Engineer: What is the target, and where does the antibody sit on it?

Analyst: It is an ArsR family transcriptional regulator from Halobacteria. The site combines loops rich in aspartate and glutamate with a helical patch of more hydrophobic side chains.

Engineer: Here are the sequences, numbered sequentially along each chain rather than by an antibody scheme.

Target: MSDAGRFDQVLEGLADPYRRQLLLALIEHNPQDDDDPDPLNIHPEGDDAHSKLNIYMGHLPKLDKMGIIEWDEDEDEIIKGPDWEEFEPLLRLIAEHKDELPKEWFEETDTD

Starting Fv: VH: DVQLQESGPSLVKPSQTLSLTCSVTGDSIRSNDWSWIRKFPGNRLEYMGYVDIDGNTIYNPSLKSRISITRDTSKNQYYLDLNSVTTEDTATYYCANRRGRYWGQGTLVTVSA VL: DIVLTQSPATLSVTPGNSVSLSCRASQSVYFLLHWYQQKSHESPRLLIKFATRSVSGIPSRFSGSGSGTDFTLSINSVETEDFGMYFCQQDLQFPLTFGGGTKLEIK

Co-folded model of the target and the binder:
Amino acid sequence: MSDAGRFDQVLEGLADPYRRQLLLALIEHNPQDDDDPDPLNIHPEGDDAHSKLNIYMGHLPKLDKMGIIEWDEDEDEIIKGPDWEEFEPLLRLIAEHKDELPKEWFEETDTD
Amino acid sequence: DVQLQESGPSLVKPSQTLSLTCSVTGDSIRSNDWSWIRKFPGNRLEYMGYVDIDGNTIYNPSLKSRISITRDTSKNQYYLDLNSVTTEDTATYYCANRRGRYWGQGTLVTVSA
Amino acid sequence: DIVLTQSPATLSVTPGNSVSLSCRASQSVYFLLHWYQQKSHESPRLLIKFATRSVSGIPSRFSGSGSGTDFTLSINSVETEDFGMYFCQQDLQFPLTFGGGTKLEIK
């Protein structure tokens, strides 16, 4: 795949607020750090069927097919996929400047 | 290795509030979603609700307005308060993470006069 | 609420034989169905997640199948330690619900 086509795939992976939240959390995810939430616990506010189906039938399979994540179902966790390095540069750039970006781009559900 | 342990009274009088504590070790309370589940006599399980990593709560509508799930991140604990109990609230109460991998041992709470 | 109907209510089996336990949902839950075991005086233990997926530390004799509304837990060559209650649980929408359980007992 050409470099231009790969960048379009990176942008496609990021073209959703949930996927942005998940991938940004995965950058610095350290399962040895007790305060670091498991990325699988990132979900829209509420526990409704529509949102849950979008995550399990849409978002996670899409990111897994793209190679950006691997969903380790036996250990109930998400890890960086075989092609993570193709996505990482843009993700880190976004993460370094997240506080400068519109909050609604991530539709964060953080409690205050 | 994550461990959960319920604590609280084993006997509560009708109309009082049932209050239970779940102590979590091996993981931070901030890193998971935490649930309360109860088992009635006769082996019927009921999912009561949970508190998520953002501190938001979701409750079973059957318990609406009677249930409160809270957490204290400094103590690494989360709590169940169930108001206005009746004998029908007699059950074994379990704490668990939302995805069901980790469970406490369960604590039997009897509601009687 | 999504109702999960488990059958049979009680299943008697001689150790070494294989069994299948049924869970039927009142509406499609896709693959968002989990199986738990609960032995007497113990906490529930997750056996199978997402209808068919293995759980670390669970013996390979346990397997799950099905999707949508019809689900099956299979136990190949039942061992004496397997006797107890089995529950299915749907994880599609709140309130999350459990089936009524199947009691697996020695024949």

How should I read the results?

Analyst: All structures and outcomes are computed, not measured. Each design is compared with the parent, the best design so far.

Engineer: Take light S56F with light F94S. The serine hydrogen-bonds to target E75, and the phenylalanine rests against target D47.

Analyst: Predicted binding is about the same, so the parent stays. Light F56 lies against target D74, and light S94 still reaches D47. The hydrogen bonds to E75 and from light S54 to D74 disappear, so they may be dispensable or offset by the new packing.

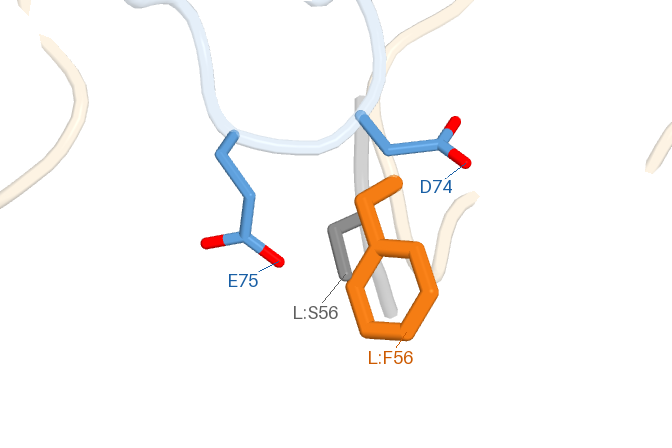
Light S56F beside target D74 and E75, with the old side chain gray, the new one orange and target residues blue. Dashes in these pictures mark polar contacts in a single prediction; only those that persist from model to model count as bonds in the text.

Engineer: What about light K49R with light F50R? The lysine touches target D74 and hydrogen-bonds to the E73 backbone, while the phenylalanine meets target Y56 and W71.

Analyst: This design is predicted to bind better and becomes the parent. Both arginines form salt bridges with target D76. Light R49 hydrogen-bonds to the target backbone at D74, and light R50 does so at E73 while keeping contact with Y56. Arginine's multiple donors probably suit this acidic stretch, though neither substitution can be credited alone.

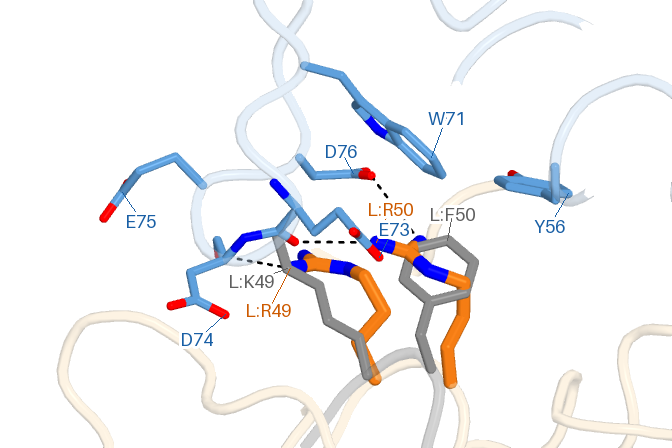
Light K49R and F50R near target Y56, W71 and E73 through D76.

Engineer: Light R53 leans on target E73 and forms a salt bridge with D74. What does R53Y do?

Analyst: The prediction hardly moves, and the parent is kept. Tyrosine lies against E73 and hydrogen-bonds to it, perhaps compensating for the lost charge pair.

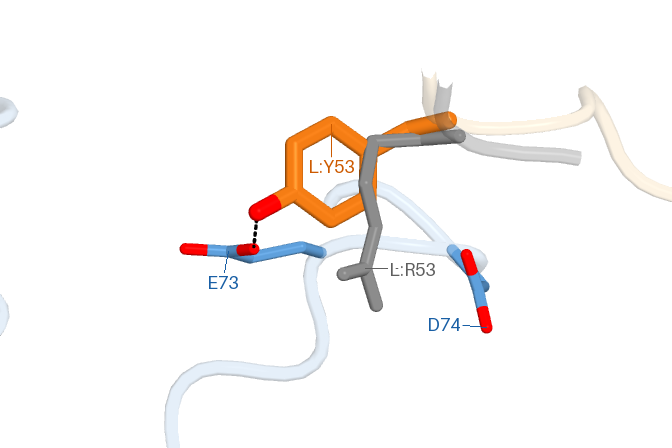
Light R53Y beside target E73 and D74.

Engineer: And heavy I53V with light D91Y? The isoleucine contacts target P37 and N41. The aspartate holds target K52 through a salt bridge and a backbone hydrogen bond.

Analyst: The pair is predicted to bind far worse and is dropped. No reliable pose emerges, so there are no new contacts to read. Shortening the isoleucine, removing K52's charge partner or both could be responsible.

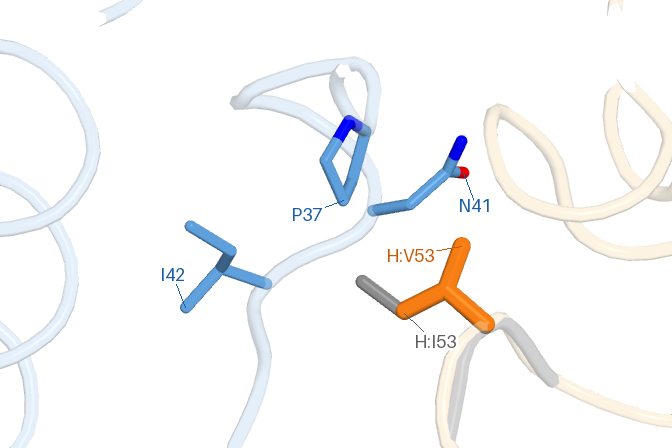
Heavy I53V laid onto the parent's pose near target P37, N41 and I42.

Engineer: Heavy S28 hydrogen-bonds to target D35 and the D34 backbone. How does S28R fare?

Analyst: It comes out level in the prediction and is not kept. Arginine lies along both aspartates, with a backbone hydrogen bond to D34 but no salt bridge. Merely placing a positive charge near acids seems insufficient.

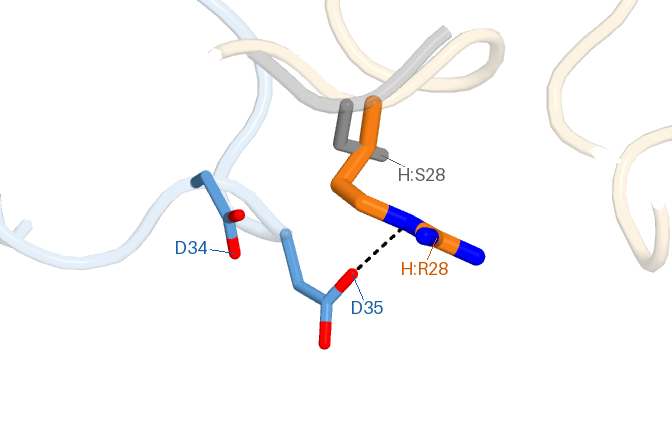
Heavy S28R beside target D34 and D35.

Engineer: In this parent, light F94 only grazes target D47. What about F94L?

Analyst: Predicted binding is essentially unchanged, as is the parent. Leucine settles against D47, as serine did, suggesting a tolerant position.

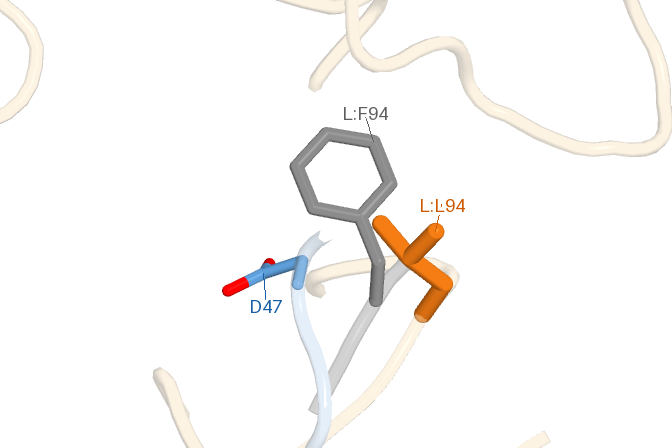
Light F94L beside target D47.

Engineer: Heavy D33 sits against target N41. What happens with D33H?

Analyst: Neither gain nor loss is predicted, so aspartate stays. Histidine touches target N41 and H43 and hydrogen-bonds to the N41 backbone. Heavy S31 loses its backbone bond to target D38 and heavy I53 its contact with N41, which may cancel the benefit.

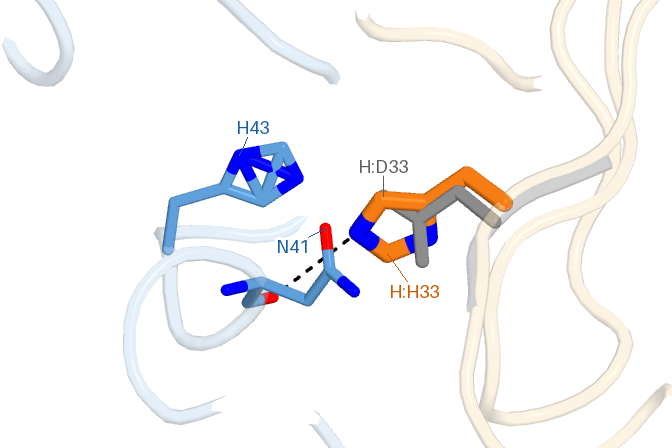
Heavy D33H beside target N41 and H43.

Engineer: And heavy D33I, replacing that same aspartate against target N41?

Analyst: With isoleucine the design is predicted to bind better, making it the parent. It nestles against target N41 and H43, while heavy R98 gains a hydrogen bond to H43 and a salt bridge with target D47. Heavy R99 trades a hydrogen bond to target Y56 for one to the D76 backbone. Since histidine also removed the charge, the gain probably depends on a compact nonpolar shape that lets R98 engage.

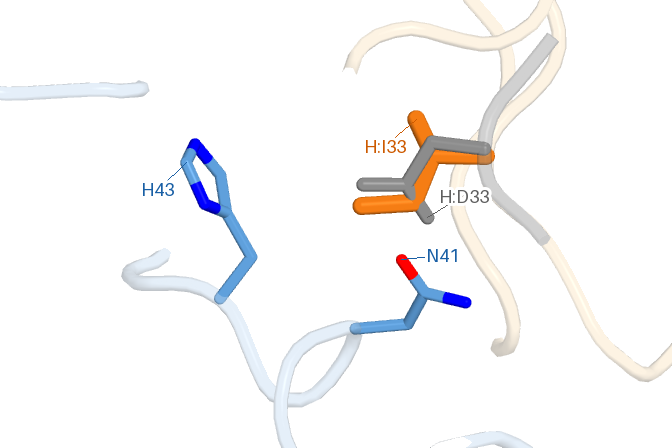
Heavy D33I beside target N41 and H43.

Engineer: From that isoleucine against target N41 and H43, where does heavy I33W lead?

Analyst: To a design predicted to bind far worse, so isoleucine remains. Tryptophan keeps those neighbours, reaches target D47 and hydrogen-bonds to the N41 backbone. However, heavy R98 loses H43 and heavy I58 loses D47. The large ring probably crowds them out.

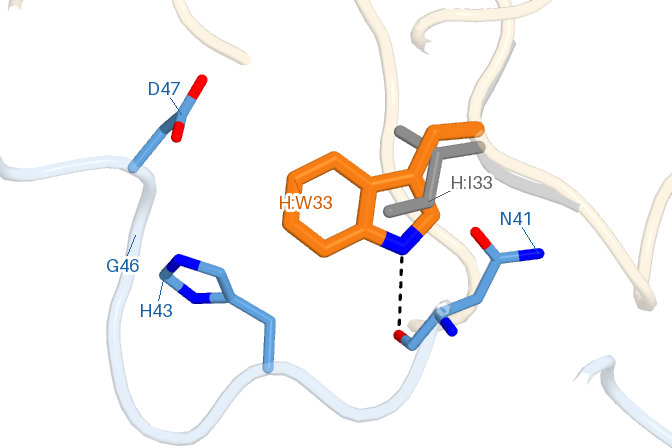
Heavy I33W among target N41, H43, G46 and D47.

Engineer: Light L32 contacts target Y56. What does L32F do?

Analyst: It is predicted to bind worse and is set aside. Phenylalanine touches target K52 as well as Y56, but heavy I33 and R98 both lose target H43. Added bulk on the light chain may disturb how the heavy chain sits.

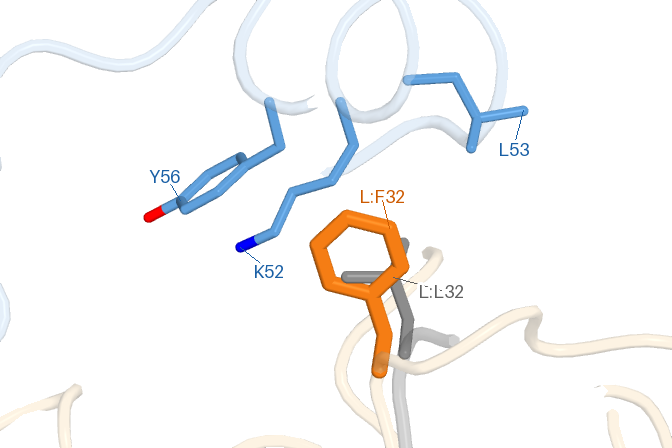
Light L32F near target K52, L53 and Y56.

Engineer: Light R53 now has salt bridges with both target E73 and D74. How does R53Y fare in this parent?

Analyst: Predicted binding is again similar, and arginine stays. Tyrosine touches both acids and hydrogen-bonds to E73, so positive charge appears optional here.

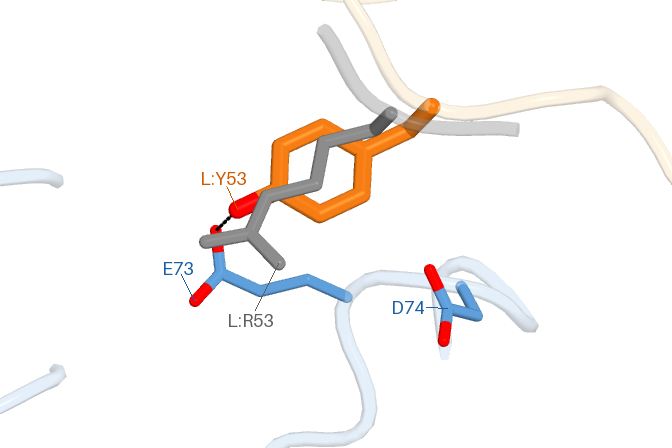
Light R53Y near target E73 and D74.

Engineer: Heavy S31 has a backbone hydrogen bond to target N41. What about S31W?

Analyst: This one is predicted to bind better and takes over as parent. The bond to N41 survives, while tryptophan spreads over target D35, D36 and P37 and hydrogen-bonds to D35. Its broad ring and NH donor probably suit a loop surface that serine left uncovered.

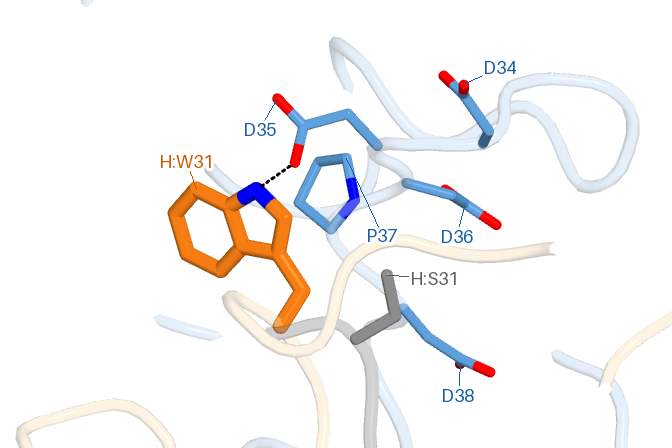
Heavy S31W along target D34 through D38.

Engineer: Consider heavy R30K with heavy R98Y. R30 forms a salt bridge with target D35. R98 forms one with target D47 and hydrogen-bonds to H43, though it sits near the like-charged target K52.

Analyst: Together they are predicted to bind far worse, and neither is kept. Lysine scarcely reaches D35. Tyrosine touches H43 and hydrogen-bonds to K52, but the original salt bridges and the hydrogen bond to H43 are gone. Those losses likely outweigh any relief of repulsion, though each substitution's share is unknown.

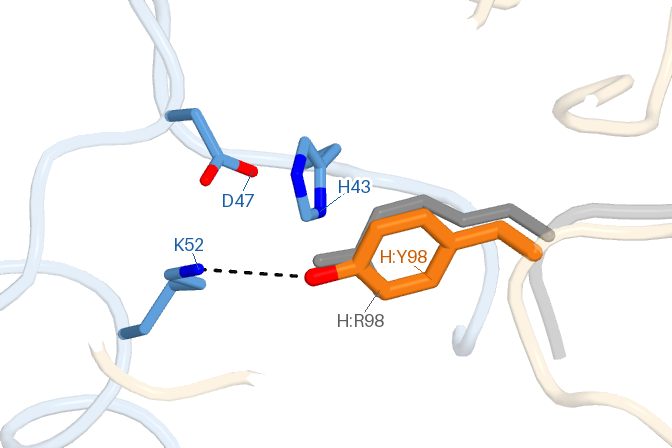
Heavy R98Y among target H43, D47 and K52.

Engineer: Heavy Y50 lies against target D47 and hydrogen-bonds to it. What does Y50V do?

Analyst: The valine design is predicted to bind far worse, leaving the parent in place. It yields no dependable pose. Valine has neither tyrosine's reach nor its hydroxyl, so an anchor on D47 is presumably lost.

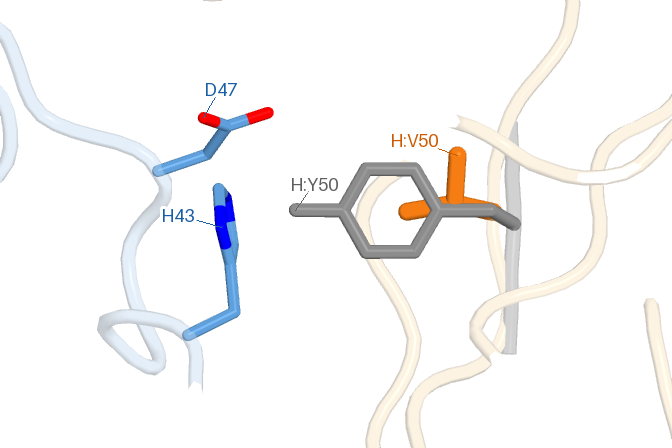
Heavy Y50V laid onto the parent's pose near target H43 and D47.

Engineer: Heavy I53 now just brushes target N41 and I42. What about I53V alone?

Analyst: It is predicted to bind far worse and is discarded. Valine makes no stable target contact and the pose shifts, with heavy R30 leaving target D35 for E28, and heavy W31 meeting target A25 and E28. The isoleucine's faint contacts do not explain so large an effect. This substitution might also account for the earlier paired result, leaving light D91Y unresolved.

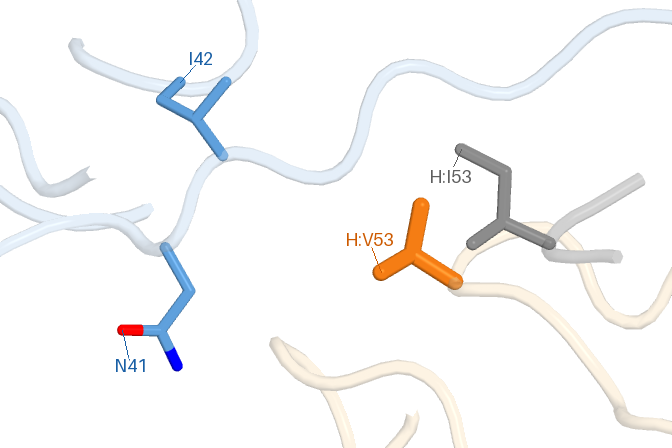
Heavy I53V near target N41 and I42.

Engineer: Which design is best overall?

Analyst: The one carrying light K49R and F50R with heavy D33I and S31W. It is predicted to bind far better than the start, with a confidently modelled interface.

Final Fv: VH: DVQLQESGPSLVKPSQTLSLTCSVTGDSIRWNIWSWIRKFPGNRLEYMGYVDIDGNTIYNPSLKSRISITRDTSKNQYYLDLNSVTTEDTATYYCANRRGRYWGQGTLVTVSA VL: DIVLTQSPATLSVTPGNSVSLSCRASQSVYFLLHWYQQKSHESPRLLIRRATRSVSGIPSRFSGSGSGTDFTLSINSVETEDFGMYFCQQDLQFPLTFGGGTKLEIK

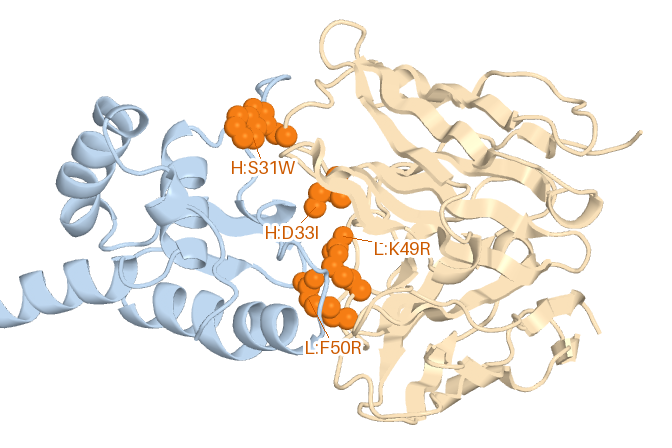
The whole final complex, with the target pale blue, the binder pale orange and side chains that differ from the start as orange spheres.

Engineer: So what does this target want from a binder?

Analyst: The predictions favor arginines that actually reach its acids: the light R49 and R50 pair at target D76 and, less certainly, heavy R30 at target D35 and heavy R98 at target D47. Heavy R99 links target D38, N41 and D76, and light D91 pairs with target K52, though neither is tested alone.

They also favor tryptophan at heavy 31 over target D35 through P37, compact isoleucine at heavy 33 against target N41 and H43, and tyrosine at heavy 50 on target D47. Light Y30, F31 and L32 cover the target's helical patch of L53, Y56 and M57. Heavy 28 and light 53, 56 and 94 appear tolerant of the substitutions tried.

The predictions argue against shrinking heavy Y50 or I53 to valine, and against tryptophan at heavy 33 or phenylalanine at light 32, where added bulk accompanies the loss of heavy R98's hold on target H43.